# Tuning a minibinder against a Bordetella HPt domain

The binder covered a mostly helical surface on an HPt domain-containing protein from Bordetella genomosp. 9, where a hydrophobic patch was bordered by polar and charged side chains. Nothing here rests on binding measurements: every structure and every outcome was computed.

Target sequence: MTLQIDHASLADLYPDPEDRRAFLRRANEILRQDRCALQDALTKHAYPVAADVSHRIQGTLAFLTGDAEGASALLAPVADAARRHRKESPGRCHPDDAQAPDGIDADADADTDTVRAITSAIGGIVEIEASLAALVHAIGRTG

Starting minibinder, 67 residues: MSLRELIEEFKEEAKTMTNYEEFDQGDAYLNGKVLLLYPPDDPEGIELKKMLDEIKEDFLERMAKLQ

Computed backbone of the complex, before any changes:
Amino acid sequence: MTLQIDHASLADLYPDPEDRRAFLRRANEILRQDRCALQDALTKHAYPVAADVSHRIQGTLAFLTGDAEGASALLAPVADAARRHRKESPGRCHPDDAQAPDGIDADADADTDTVRAITSAIGGIVEIEASLAALVHAIGRTG
Amino acid sequence: MSLRELIEEFKEEAKTMTNYEEFDQGDAYLNGKVLLLYPPDDPEGIELKKMLDEIKEDFLERMAKLQ
């Protein structure tokens, strides 16, 4: 099921088109910043940050779409994978402390399900960003 | 119903929740509303975020005792 922005709820919350446009512009920027932060955290193996940002995006999508279950299905697997990855590779207590293998063989730390979850999440976020941008543009012309 | 009232209601509901997924969905939703409805330096938004953080700390502490 593809997430879609809940236009009716947003119109109820912001009956004034200028207020609604301002909200949507702010929401789009927040979502884009968080998507970039998630991608950056995953690239740097900052998994506690990645889990926190993924959860924040989930909430943003749940609010914008009115579909908490759909937002959870998209983002919770990313957050869960980030939390699991942190626990399975604590970085200090293992005998391989003299080696820094994650810099050389980073692909060995990601499994197929984790890569799929990340790819799905990014794609879904980008689609919502595009929808927000389209709405901001449409409202700005007519109100 | 105001966002503060929704968070207060969630606080009461969370006291008896035992399902991580149920808590996580509600927590994410309310945090999303705070993030989107308040500028980052708005004192009320900061207060509401703090309330949600405390609710989460209490929930996780209680769940740890149930295990």

The binder initially docked through its second helix. Its L36 sat among target F23, A27, I30, T60, F63 and L64, with L35 alongside against I30 and R56. Binder Y29, K33 and L37 gathered around target F63, while D24, D27 and A28 met target H55, and Q25 reached target S72.

Each round made swaps in the parent sequence, meaning the best design up to that point, and was judged against it.

## The H55 edge, the I30 flank and helix 1

Round 1 combined E22->K and D24->N, which strengthened the predicted association with the target. Both sat in helix 2. Position 22 had no stable contact either way, and N24 kept the hydrogen bond that D24 had made to target H55, as an amide can without carrying a charge. The pair made the binder less negative, which may have mattered, but neither swap could be credited alone. Both entered the parent sequence.

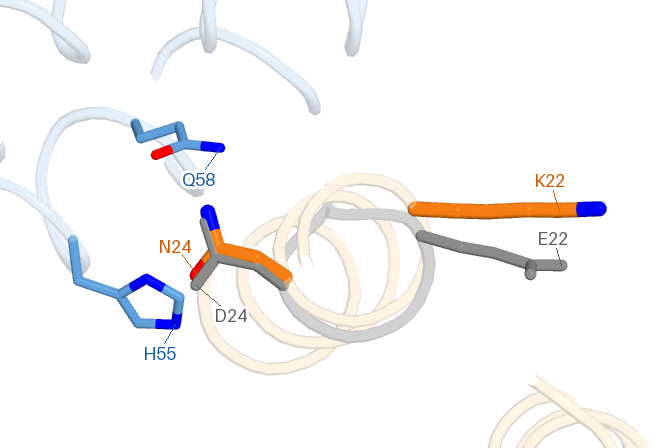
Binder swaps E22->K and D24->N with target H55 and Q58; in the close-ups, old side chains are gray, new ones orange and target residues blue. Throughout, dashed lines are the polar contacts of just the one model drawn; the text counts only contacts that most of the models share.

Round 2 tried L35->R, and this variant was predicted to bind far less avidly than the parent sequence. Leucine had rested against target R56. Arginine lay against both I30 and R56 and formed a salt bridge with target D34, but also brought its positive charge close to R56. Meanwhile, binder L36 lost target L64 and binder L37 lost target F63. Repulsion and disturbed packing plausibly outweighed the salt bridge, and leucine stayed.

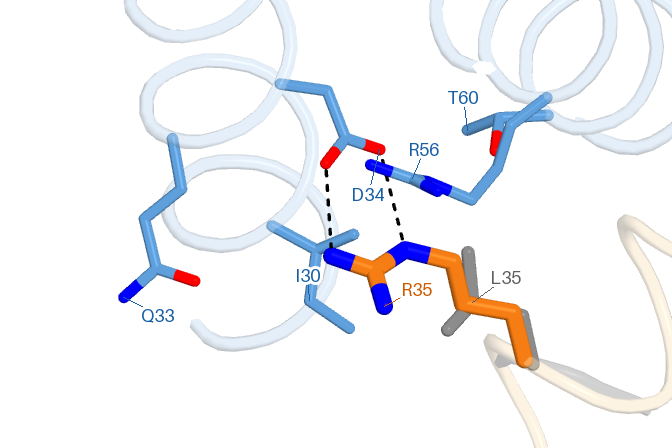
L35->R with target I30, D34 and R56.

Round 3 made L3->N, and the modelled interaction was greatly strengthened. Neither residue at this helix 1 position had a lasting contact with the target, so the interface offered no explanation. N3 was carried forward.

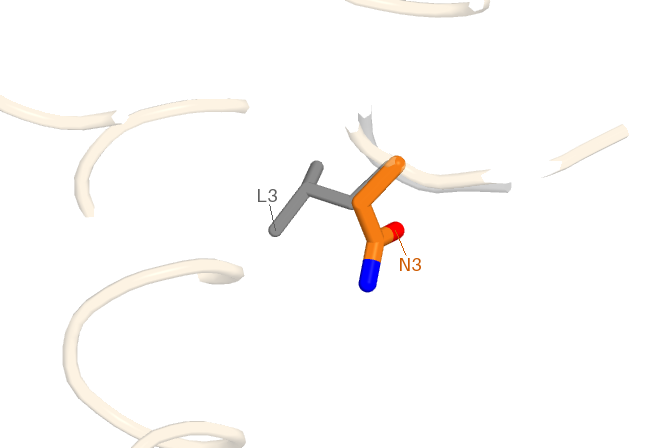
L3->N, with no target residue near enough to be drawn.

Round 4 paired L35->S with L37->I, which sharply weakened the predicted association. L35 had covered target I30 and R56 and made a backbone hydrogen bond to R26, whereas the short, polar serine only grazed I30. L37 had rested on target F63, but isoleucine merely brushed Y14, R26 and F63. Lost hydrophobic packing at either position could have been responsible, and the pair was dropped.

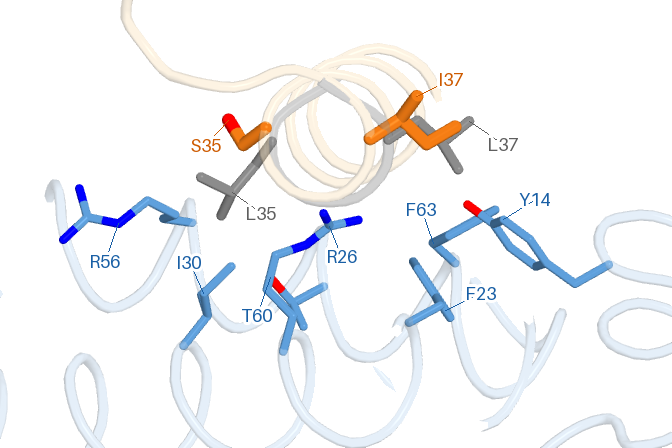
L35->S and L37->I with target Y14, R26, I30, R56 and F63.

Round 5 introduced N24->Q and A28->S, giving a variant expected to bind much less avidly. Glutamine kept the hydrogen bond to target H55 and also leaned against it. Serine traded alanine's packing on H55 and Q58 for hydrogen bonding to the backbone of target H55 and G59. A hydroxyl must shed water to enter a tight interface, so the exchange may have been costly, although Q24 could also have been at fault. Neither was kept.

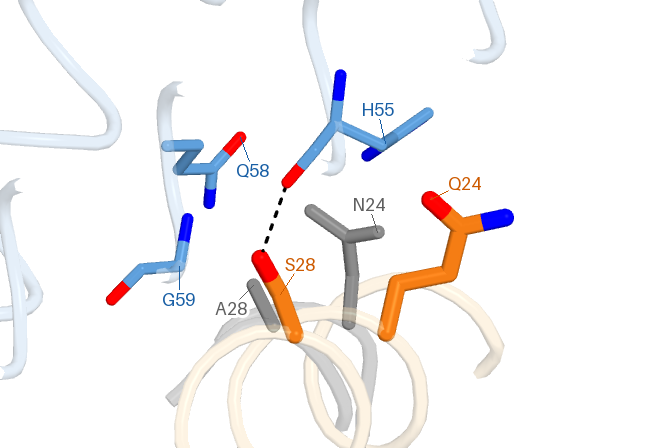
N24->Q and A28->S with target H55, Q58 and G59.

## Around target F63 and R26

Round 6 tested L37->R, and the computed interaction was greatly weakened. Leucine's contact with target F63 disappeared, arginine only skimmed target Y14, and the binder shifted its position. A long, charged side chain was probably a poor substitute for compact hydrophobic cover on that ring, so L37 remained.

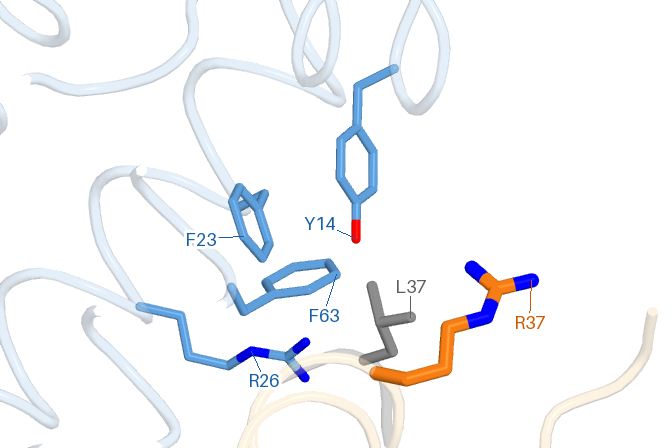
L37->R with target Y14, F23, R26 and F63.

Round 7 brought K33->W and Y38->S, which severely weakened the predicted association. K33 had lain against target F63, and Y38, in the loop after helix 2, had made a backbone hydrogen bond to target R26. The variant could not be placed reliably on the target, leaving no new contacts to interpret. Tryptophan may have been too bulky, or serine may have changed the loop's shape. Both were discarded.

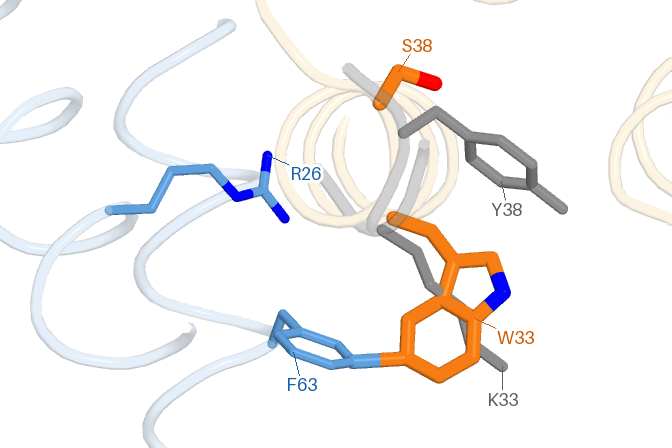
K33->W and Y38->S with target R26 and F63.

Round 8 combined K33->M and P39->E, and the variant was predicted to bind more avidly than the parent sequence. Methionine kept lysine's contact with target F63, offering the ring a similarly flexible chain without the charge. In the loop, P39 had only grazed target R26, whereas glutamate formed a salt bridge with it. Both changes made chemical sense, though their contributions were not separated, and both joined the parent sequence.

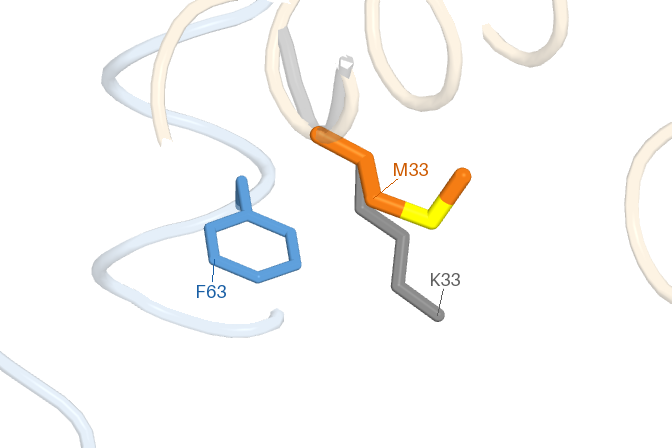
K33->M with target F63.

## Helix 2, from target S72 to I30

Round 9 tried Q25->E with L35->Q, and the modelled interaction was much weakened. Q25 had lain against target E69 and S72. Glutamate retained only S72, perhaps repelled by the like charge of E69. Q35 still covered target I30 and R56, but put a polar amide beside the hydrophobic I30 and lost the backbone hydrogen bond to R26. A new contact between binder L6 and target F63 did not compensate, and the variant was set aside.

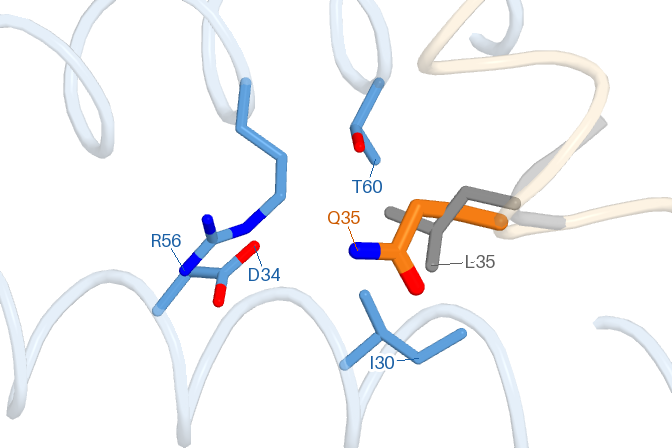
L35->Q with target I30, D34, R56 and T60.

Round 10 made Y29->W and L35->F, which markedly weakened the predicted association. Tryptophan met target A62 and F63, as tyrosine had. Phenylalanine retained target I30 and R56 but lost the backbone hydrogen bond to R26, while binder L36 picked up a contact with I30. Either larger side chain might have fitted poorly, and neither was adopted.

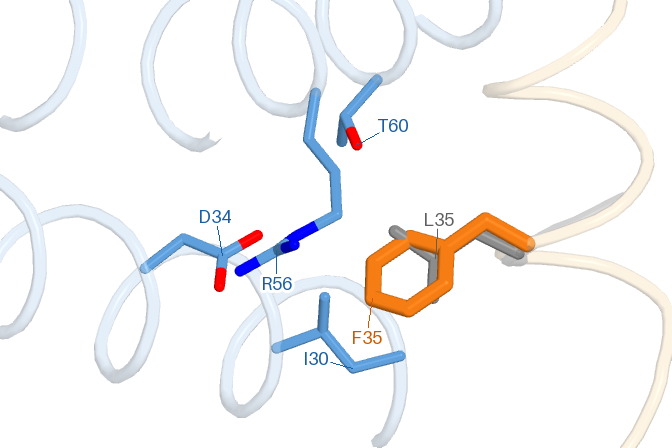
L35->F with target I30, D34, R56 and T60.

Round 11 tested L35->F alone, and this variant was expected to bind far less avidly than the parent sequence. Again the ring lay on target I30 and R56, binder L36 gained I30, and the hydrogen bond to R26 vanished. This swap was therefore enough for a large loss without W29. Hydrophobicity alone apparently did not satisfy the position, and L35 stayed.

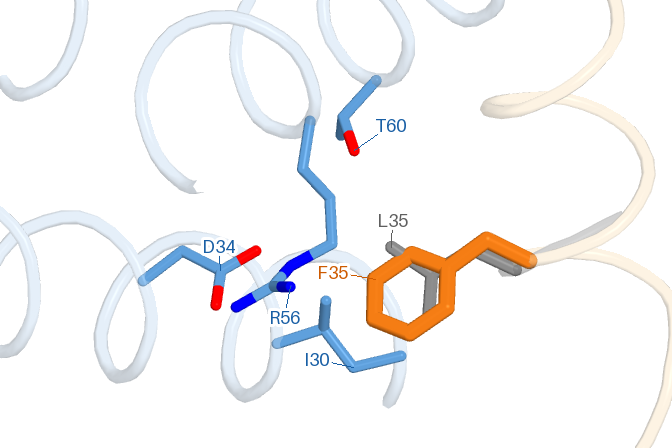
L35->F as a single swap, with target I30, D34, R56 and T60.

Round 12 made Y29->L, and the computed interaction was greatly weakened. Leucine met the same target residues, A62 and F63, so the contacts did not explain the loss. Tyrosine's flat ring may simply have matched that surface better, and it was retained.

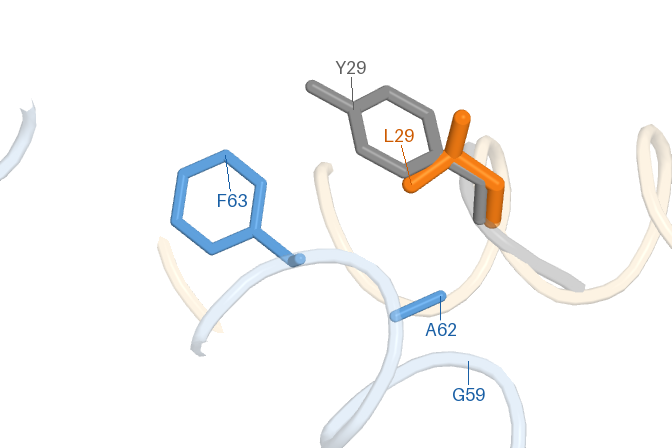
Y29->L with target G59, A62 and F63.

Round 13 paired Y29->V with G32->Y, which sharply weakened the predicted association. Y29 had covered target A62 and F63, and G32 had lightly touched target G59, T60 and F63. No dependable binding arrangement emerged for the variant. Valine offered less surface, while tyrosine added bulk where the helix ran close to the target, and either could have upset docking. The pair was dropped.

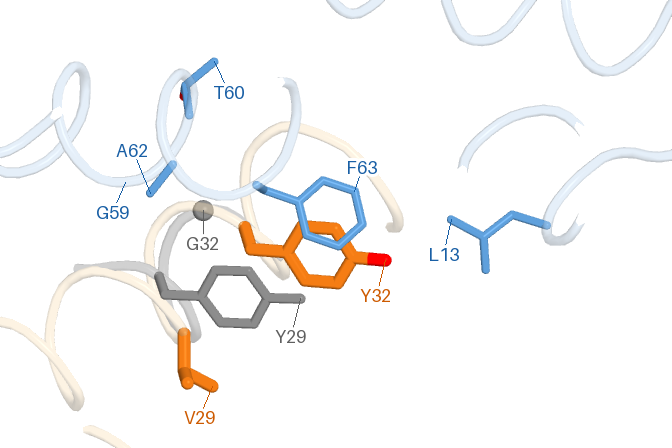
Y29->V and G32->Y, laid onto the earlier design's pose, with target G59, T60, A62 and F63.

Round 14 introduced Y29->E and L36->M, giving a variant predicted to bind less avidly. Glutamate kept target A62 but lost F63. Methionine preserved leucine's contacts with target F23, A27, T60 and F63, gave up L64, and gained I30 and a backbone hydrogen bond to R26. Binder L35 also lost I30. The decline was milder than with Y29->L, but the paired swaps left the reason unclear. Neither was kept.

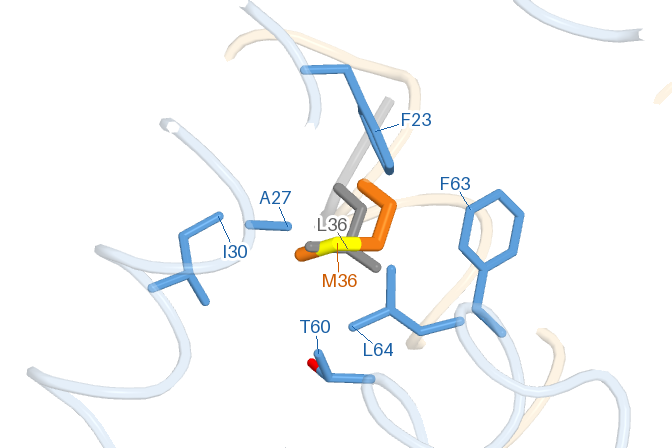
L36->M with target F23, A27, I30, T60, F63 and L64.

Round 15 tried G32->L, and the modelled interaction was severely weakened. Glycine had sat just against target G59, T60 and F63, and with leucine there was no reliable docked structure. This single swap suggested that the helix needed to approach too closely to accommodate a sizeable side chain. G32 stayed.

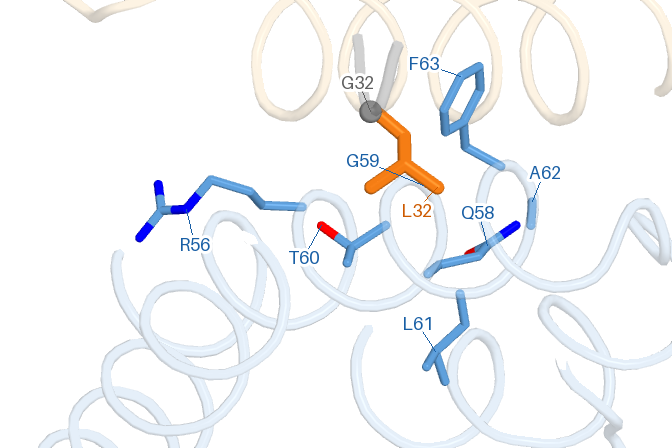
G32->L, laid onto the earlier design's pose, with target G59, T60 and F63.

Round 16 combined Q25->A with K56->F, which weakened the predicted association. Alanine lost glutamine's contacts with target E69 and S72 and only brushed Q58 and A68. In helix 3, binder K56 had grazed target H55, while phenylalanine found no stable partner. Binder N24 gained a hydrogen bond to target Q58, but lost reach at position 25 or a poorly placed hydrophobic ring may have counted for more. Both swaps were discarded.

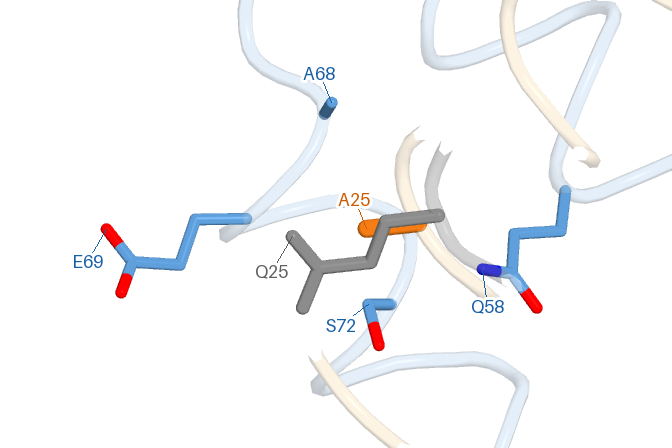
Q25->A with target Q58, A68, E69 and S72.

Round 17 made G32->R and M33->F, and the variant was expected to bind far less avidly. In the parent sequence, G32 had skimmed target G59, T60 and F63, and M33 had rested on F63. The variant had no trustworthy placement. That fitted the crowding inferred at position 32, so F33 could not be judged separately. Neither was adopted.

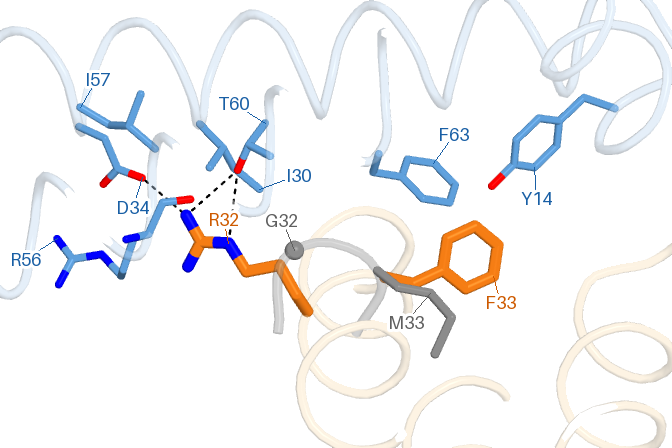
G32->R and M33->F with target T60 and F63.

Round 18 paired Q25->M with L35->I, and the computed interaction was greatly weakened. Methionine kept target E69 and S72, while isoleucine kept target I30, R56 and the backbone hydrogen bond to R26. Since the contacts were unchanged, they gave no explanation. Losing the polar amide or moving the side-chain branch closer to the helix backbone might have mattered. The parent sequence stood.

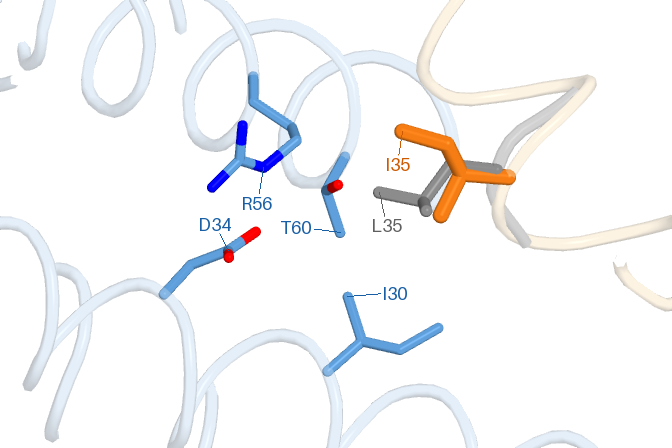
L35->I with target I30, D34, R56 and T60.

## The resulting complex

The best design overall came from round 8 and carried L3->N, E22->K, D24->N, K33->M and P39->E. It was predicted to bind far better than the starting design, with a confidently modelled interface.

Final sequence: MSNRELIEEFKEEAKTMTNYEKFNQGDAYLNGMVLLLYEPDDPEGIELKKMLDEIKEDFLERMAKLQ

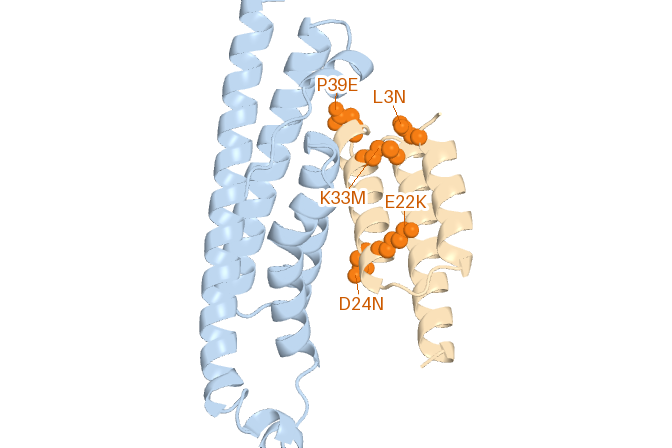
The whole final complex, with the target pale blue, the binder pale orange and the side chains that differ from the start as orange spheres.

## What this target wanted

The predictions favored a closely seated helix 2 with leucines at binder positions 35, 36 and 37: L35 against target I30 and R56, L36 in the hydrophobic patch, and L37 on F63. They also favored tyrosine at 29, over target A62 and F63, and glycine at 32. The evidence for L36 was thinner, since it was changed only in a pair.

Around the edge, the favored design placed Q25 against target E69 and S72, a small nonpolar A28 against H55 and Q58, and D27 in a hydrogen bond with H55. Target R26 engaged the backbone at binder L35 and Y38 and the acidic side chain of E39. Flexible, uncharged M33 and E39 were supported only together, as were K22 and N24, while N3 helped without any steady target contact.

The clearest things to avoid, according to the predictions, were bulk at 32, arginine at 35 or 37, phenylalanine at 35 and leucine at 29. Keeping the same contact partners, or adding a salt bridge or hydrogen bond, did not by itself preserve predicted binding.